# Reading the interface between a minibinder and a YbaK-family protein

The target is a bacterial YbaK/aminoacyl-tRNA synthetase-associated domain-containing protein.

Target sequence: MTENPYNHAKMSTESEAVESRVISFLDSTGVPFEIVEIDPDFADTAAFCEKYGFPLENSANTIIVASKKKPKTYVAAVVRATRRIDVNHTVKRLMNAGRISFARAEETAELTGMMIGGVTVLALPSQLPIYVDPGLMDLDYIILGGGSRSIKIKVSPEIFGVIPGTMLVDGLTGD

Starting binder: MYEAFKKKMPEIVEKYPELAELLREAEERGDDFDLALDIVNEAYMYAEAGNQSAYDAALAKFEGR

Co-folded model of the target and the binder:
């Protein structure tokens, strides 16, 4: 398959735009952070941690959860990579919804304007409830997506105190 | 519905052929494909996170359907 120069330039522009949005948000908070530049082929959490030497327990995954019935409602769940989200009880109850599921990739990308593998709670373009696993607050740092597949953000969990719409949710994760 | 899944999520087919096979089998049996896809999507997300325990718990939902 031959690369199309227009496709390459478009992808780079989209990556730069979303990264700029995330970095601008981080700058506005005054919370110190580090940008970890990565190979996009290793953006998914397990691959990232293995290649770059970060512990899984410090990765904080942002997962969009969607109602099945219309009108569709959405929340963002931020959980430690080693934990399972309690979708069937805790998230369902908080959303006041019937059946829910993890949003599919295309839904997530449309809602967030972010690349799959880089989805983050930082600078979400829509105002949606954000549920955070309280266990993340015990870590000295967390690794968040940077909106693109080319960066991760290393930052204190104190960042959740300055992200609008954030709620610490007891029982967000289970076994 | 399986062929549409392959177009939208080729990464699962390539990287996790066992998950793709579950969907193909679900379609052949006449199962609720949307529900099967929700389960596979959940399992895929945990596989990408390196969380084997959560992956196994997600797939157990196929047997409890």
């Amino acid at each position: 398959m031959t690369e199309n120069p227009y496709n390459h330039a478009k992808m780079s522009t989209e990556s730069e735009a979303v990264e700029s949005r995330v970095i601008s948000f981080l700058d506005s908070t005054g919370v110190p952070f580090e940008i970890v530049e990565i190979d996009p082929d290793f953006a998914d959490t397990a691959a990232f941690c293995e290649k770059y030497g970060f512990p899984l327990e410090n990765s904080a995954n942002t997962i969009i959860v969607a109602s099945k019935k219309k009108p569709k409602t959405y929340v963002a769940a931020v959980v430690r990579a080693t934990r399972r989200i309690d979708v069937n009880h805790t998230v369902k109850r908080l959303m006041n919804a019937g059946r829910i599921s993890f949003a599919r990739a295309e839904e997530t990308a449309e809602l967030t304007g972010m690349m799959i593998g880089g989805v983050t709670v930082l600078a979400l373009p829509s105002q949606l409830p954000i549920y955070v696993d309280p266990g993340l607050m015990d870590l000295d740092y967390i690794i968040l997506g940077g909106g693109s597949r080319s960066i991760k953000i290393k930052v204190s969990p104190e960042i959740f105190g300055v992200i609008p719409g954030t709620m610490l949710v007891d029982g967000l994760t289970g076994d | 519905m399986y062929e549409a899944f392959k177009k939208k999520m080729p990464e699962i087919v390539e990287k996790y052929p066992e998950l793709a096979e579950l969907l193909r089998e679900a379609e052949e049996r006449g199962d609720d494909f949307d529900l099967a896809l929700d389960i596979v999507n959940e399992a895929y997300m945990y596989a990408e996170a390196g969380n084997q325990s959560a992956y196994d718990a997600a797939l157990a939902k196929f047997e409890g359907r």

The 65-residue binder lays its fourth helix across the target. One end faces the target's basic Lys68, Arg99 and Arg104, the middle covers Phe102 and Ile63, and the far end approaches the loop from Ala81 to Ile85. All structures and effects described here come from computation rather than experiment. Each round mutates the parent, meaning the best design so far.

## The basic patch and the far loop

Round 1. The binder's Asp34 forms salt bridges with the target's Lys68, Arg99 and Arg104, and a backbone hydrogen bond with Arg104. Do the predictions advise against D34H?

Result: Yes, predicted binding drops sharply. No reliable bound arrangement emerges, probably because histidine lacks the negative charge this patch attracts.

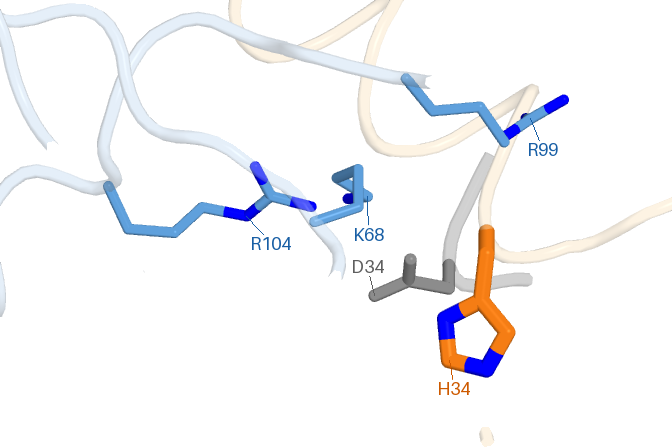
D34H beside the target's Lys68, Arg99 and Arg104, with the old side chain gray, the new one orange and target residues blue. Each close-up shows one of several predicted models, with close polar atoms joined by dashes; the discussion ignores those that don't recur across predictions.

Round 2. The binder's Asp38 pairs with the same basic residues and rests against the target's Ser101. Does D38L make the modelled association less stable?

Result: Yes, far less stable, and the binder's placement becomes uncertain. Leucine is similar in size but nonpolar, so it likely leaves those charges poorly compensated.

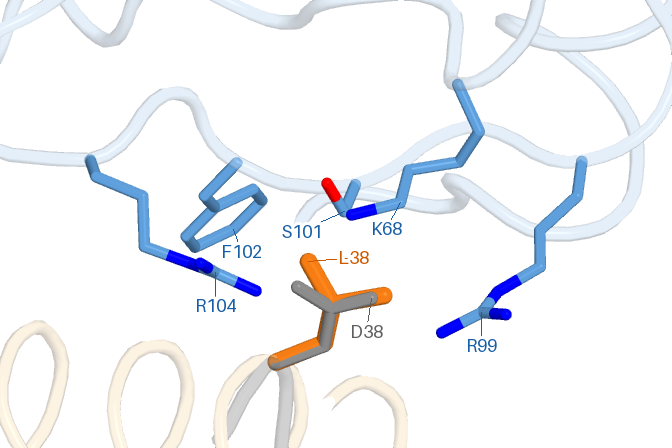
D38L overlaid on the parent's pose, near target Lys68, Arg99, Ser101 and Arg104.

Round 3. The binder's Asn51, in a loop, hydrogen-bonds to the target backbone at Ala81, Thr82 and Arg83. Is predicted binding diminished in the N51Q variant?

Result: Yes, diminished. Glutamine reaches the target's Asn61 and still bonds to Ala81 and Arg83, but loses Thr82. The binder's Met45 gains contact with target Ala105, while its Glu48 loses target Asp44 and Ala46. The longer side chain may unsettle this end of the helix.

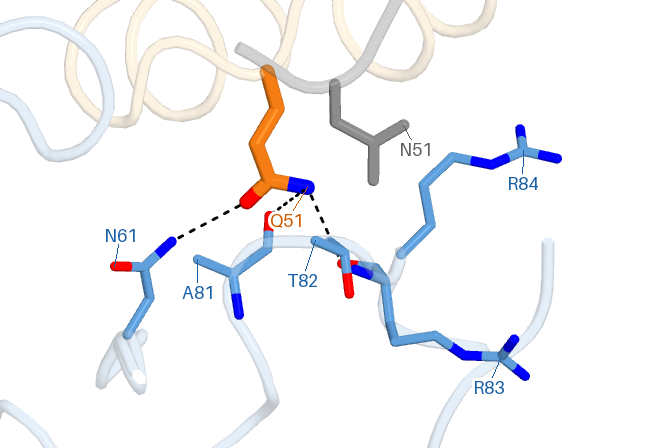
N51Q with target Asn61 and Ala81 through Arg84.

Round 4. The binder's Gly50 only grazes the target's Ala46 and Leu56. Is G50E expected to let the binder engage more strongly?

Result: No, much less strongly, with no dependable docking. Glutamate may be too bulky here, or the loop may need backbone angles that suit glycine.

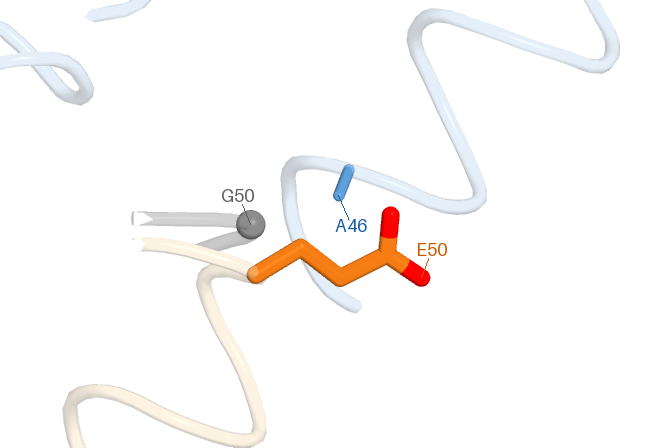
G50E beside the target's Ala46.

Round 5. What impact does D38Q, replacing the binder aspartate that pairs with target Lys68, Arg99 and Arg104, have on predicted binding strength?

Result: It decreases greatly, and the binder has no trustworthy placement. Glutamine is polar but neutral and longer, suggesting that hydrogen bonding cannot replace a well-positioned charge.

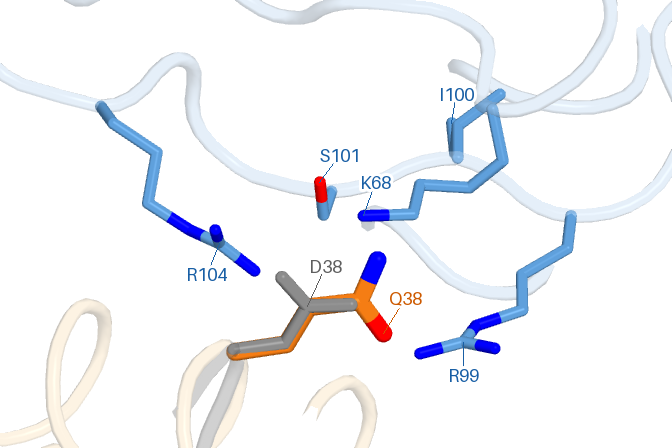
D38Q overlaid on the parent's pose, near target Lys68, Arg99, Ser101 and Arg104.

## Along the central helix

Round 6. The binder's Tyr44 has no consistent contact with the target. Might the Y44T variant be expected to bind more poorly?

Result: No; it is expected to bind better, and becomes the parent. Threonine makes no consistent contact either, and the binder's Tyr46 stops touching target Phe102. The contacts do not explain the gain.

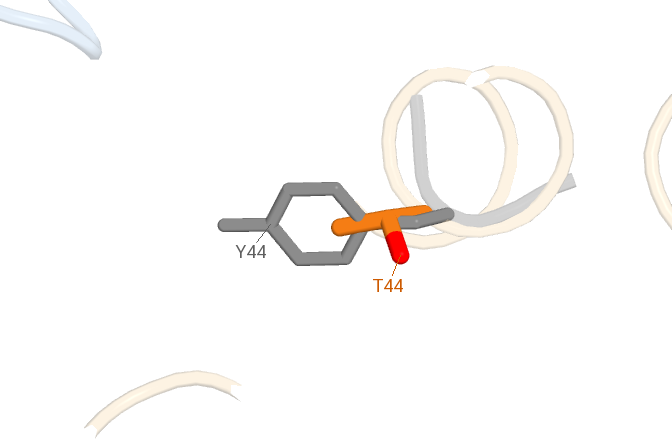
Y44T, with no target residue close enough to show.

Round 7. The binder's Asn41 hydrogen-bonds to the target backbone at Phe102 and Ala103 and touches Arg104, while its Asn51 now bonds to Thr82 and Arg83. Should N41W+N51W be avoided, going by the predictions?

Result: Yes, predicted binding falls steeply and no convincing complex forms. Bulky rings probably cannot reproduce the close bonding of small amides, though neither mutation can be singled out.

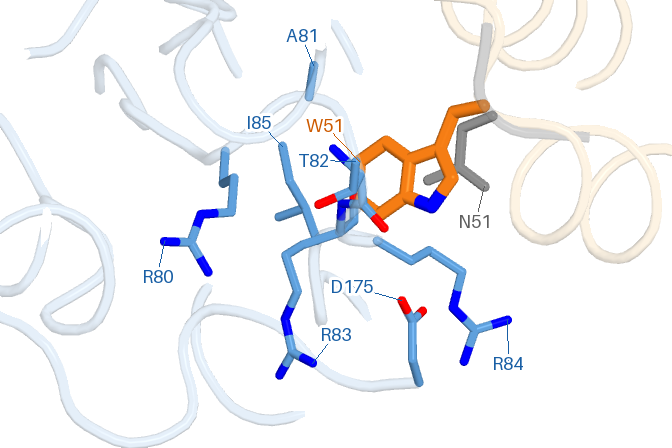
N51W overlaid on the parent's pose, near target Arg80 through Ile85 and Asp175.

Round 8. The binder's Glu48 lies against the target's like-charged Asp44, and its backbone bonds to that of target Thr45 and Ala46. Does E48Q destabilize the modelled association?

Result: No, stability is about the same, and the parent stays. Glutamine removes the like-charge pairing and keeps the other contacts, while the binder's Met9 meets target Ala105. The repulsion apparently costs little.

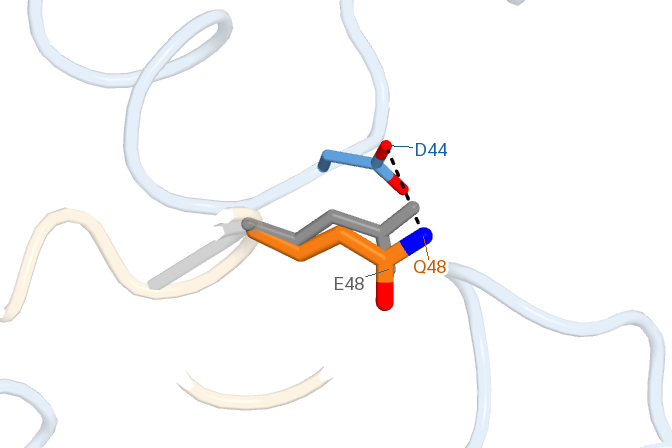
E48Q beside the target's Asp44.

Round 9. Does E48D, shortening that same binder side chain beside target Asp44, diminish predicted binding?

Result: No, it is essentially undiminished, and the parent stays. The contacts at this position persist, and the binder's Lys61 nears the like-charged target Arg84. Position 48 seems to work mainly through its backbone.

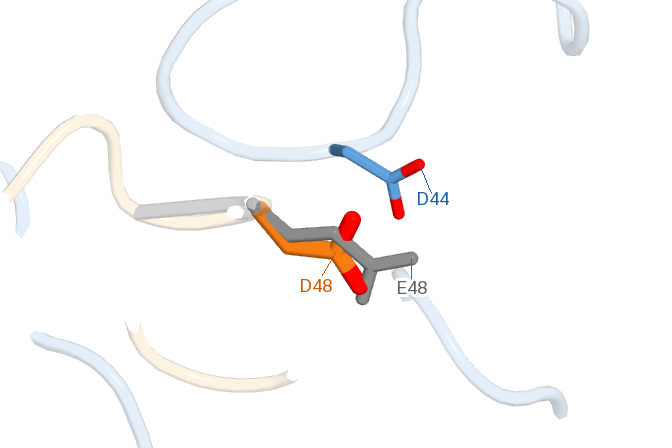
E48D beside the target's Asp44.

Round 10. The binder's Ala49 sits just within reach of target Thr45, Ala46, Leu56, Asn61 and Ala81. Will A49W let the binder engage more strongly in the model?

Result: Yes, more strongly, and this becomes the parent. Tryptophan nestles against target Asn61, Val79, Ala81 and Ile85, while the binder's Asn51 regains its bond to Ala81 and presses against Thr82. The ring probably fills a partly hydrophobic hollow that alanine left open.

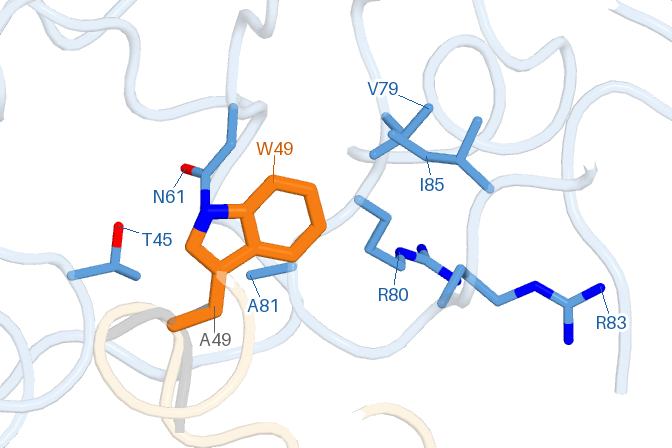
A49W among target Thr45, Asn61, Val79, Ala81 and Ile85.

Round 11. The binder's Ala47 skims target Ala46, and its Glu48 touches target Asp44, Thr45 and Ala46. How does A47V+E48D affect predicted binding strength?

Result: It is largely unaffected, so neither mutation is kept. Both positions retain their contacts, and the binder's Asp34 recovers a salt bridge with target Arg99. Valine apparently finds little more to touch than alanine did.

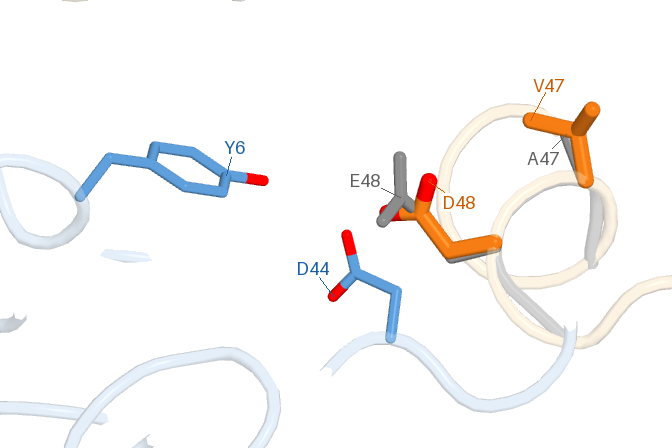
A47V+E48D with target Tyr6 and Asp44.

## The basic patch and its surroundings

Round 12. In this parent, the binder's Asp38 pairs with target Lys68 and Arg104, and its Trp49 lies against Asn61, Val79, Ala81 and Ile85. Might D38H+W49L be expected to bind more poorly?

Result: Yes, much poorer binding is expected, with no credible bound position. Earlier rounds make the lost charge a likely cause, but leucine may also underfill the hollow.

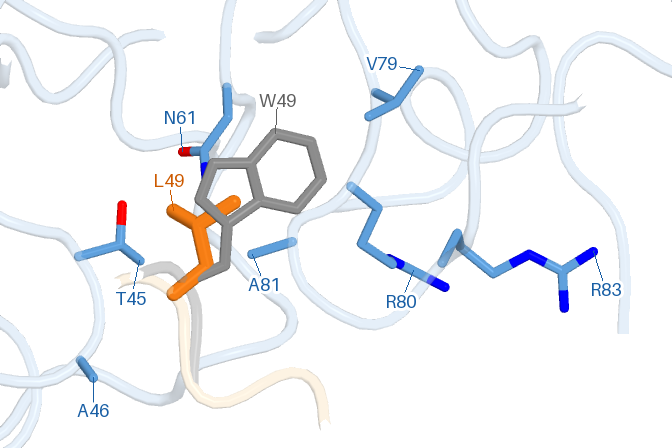
W49L overlaid on the parent's pose, near target Thr45, Asn61, Val79 and Ala81.

Round 13. The binder's Asp38 bridges to target Lys68 and Arg104, while its Lys61, in the fifth helix, brushes target Asn88. Do the predictions argue against D38E+K61N?

Result: Yes, predicted binding drops sharply. The binder shifts, placing its Glu38 at target Asn88 and His89 and leaving its Asn61 without steady contact. Binder Asp34 and Lys15 lose their salt bridges, although Glu42 gains one with target Arg84 and Trp49 meets target Ile63. Length may matter as well as charge at position 38, but K61N could contribute.

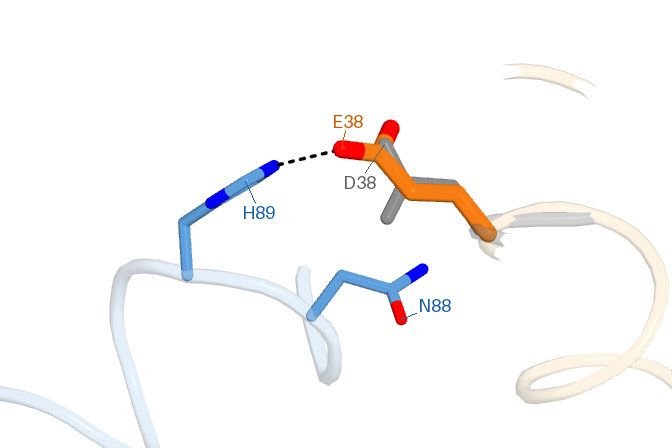
D38E near target Asn88 and His89, with the parent overlaid on the new pose.

Round 14. The binder's Leu37 leans on the target's Arg104. Does L37M make the computed association less stable?

Result: No, stability is similar, and the parent stays. Methionine only grazes Arg104, suggesting that snug packing here matters little.

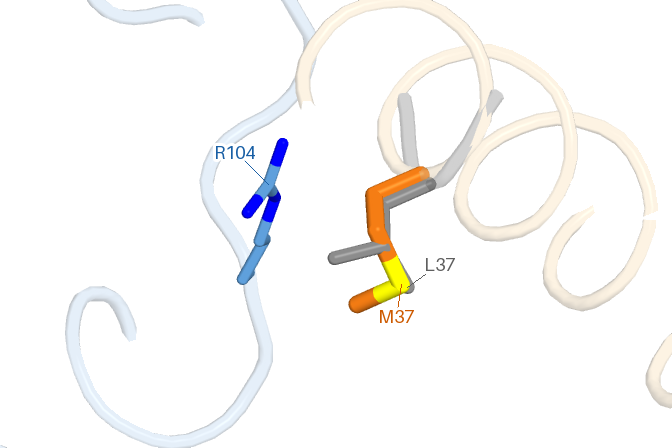
L37M beside the target's Arg104.

Round 15. The binder's Asp34 pairs with target Lys68 and Arg104, and its Asn41 bonds to the Phe102 backbone and touches Arg104. Is predicted binding diminished by D34F+N41H?

Result: Yes, greatly. Phenylalanine finds no steady partner, and histidine touches Arg104 without the backbone bond. Binder Trp49 gains target Ile63, but salt bridges from binder Lys8 to target Glu106 and from Asp38 to Arg104 vanish. Either mutation could be responsible, since each removes a polar contact.

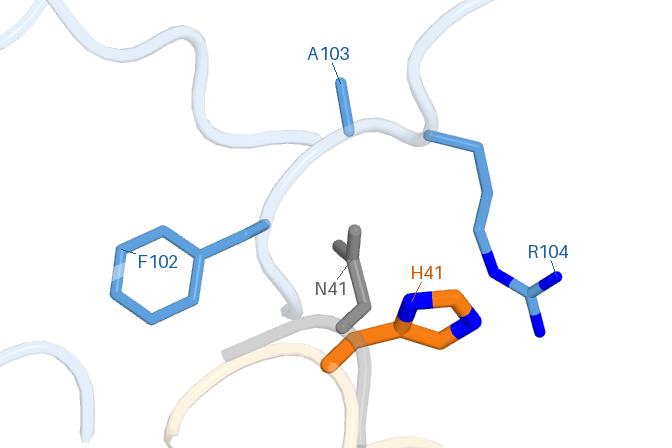
N41H with target Phe102, Ala103 and Arg104.

Round 16. In this parent, neither the binder's Ala20, in the third helix, nor its Leu35 touches the target consistently. Is A20F+L35K expected to strengthen engagement?

Result: Yes, predicted engagement is stronger, and both mutations are kept. Phe20 has no steady target contact, and Lys35 lies against target Arg99 despite their like charges. Binder Lys8 gains a backbone hydrogen bond with target Asn4, and binder Met9 meets target Tyr6 and Glu106. These added contacts may explain the gain, but neither mutation can be credited alone.

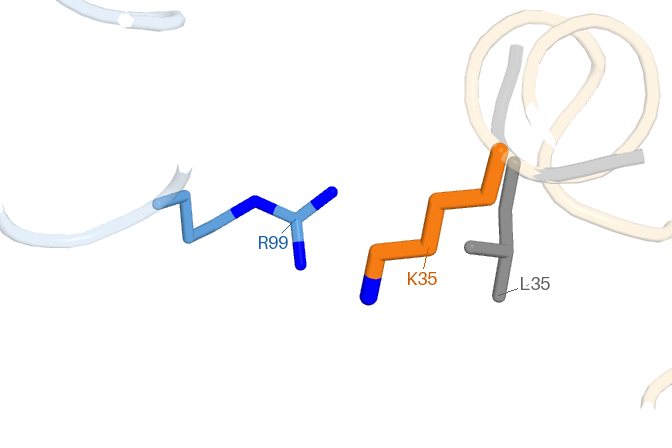
L35K beside the target's Arg99.

## What this target wants

The best design carries A20F+L35K+Y44T+A49W. It is predicted to bind far better than the start, with a confidently modelled interface.

Final binder: MYEAFKKKMPEIVEKYPELFELLREAEERGDDFDKALDIVNEATMYAEWGNQSAYDAALAKFEGR

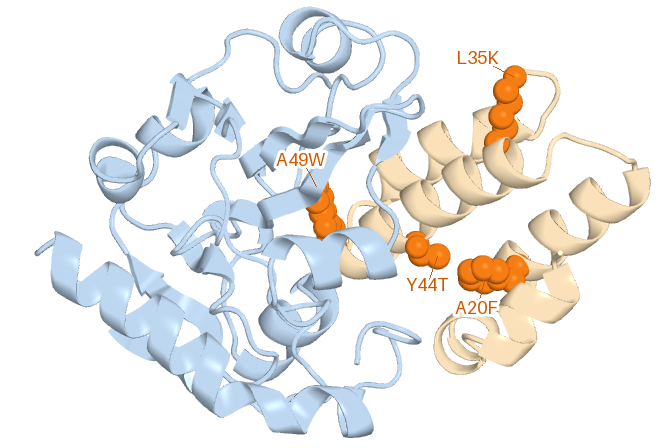
The final complex, with the target pale blue, the binder pale orange and the mutated side chains as orange spheres.

The predictions favor aspartates at binder positions 34 and 38, facing target Lys68 and Arg104. They favor asparagine at 51 for bonding to the target backbone, and probably at 41, which was only changed alongside other positions. Glycine suits 50, and tryptophan suits 49, against target Val79, Ala81 and Ile85. Binder Met45 covers target Ile63 and Phe102, and binder Tyr46 contacts Arg84 and Ile85, though neither was varied.

Positions 37, 47 and 48 tolerate the conservative changes tried. Threonine at 44 and the Phe20 and Lys35 pair are favored for less clear reasons. The predictions weigh against neutralizing either aspartate, enlarging the asparagines or putting glutamate at 50, and more tentatively against lengthening Asp38.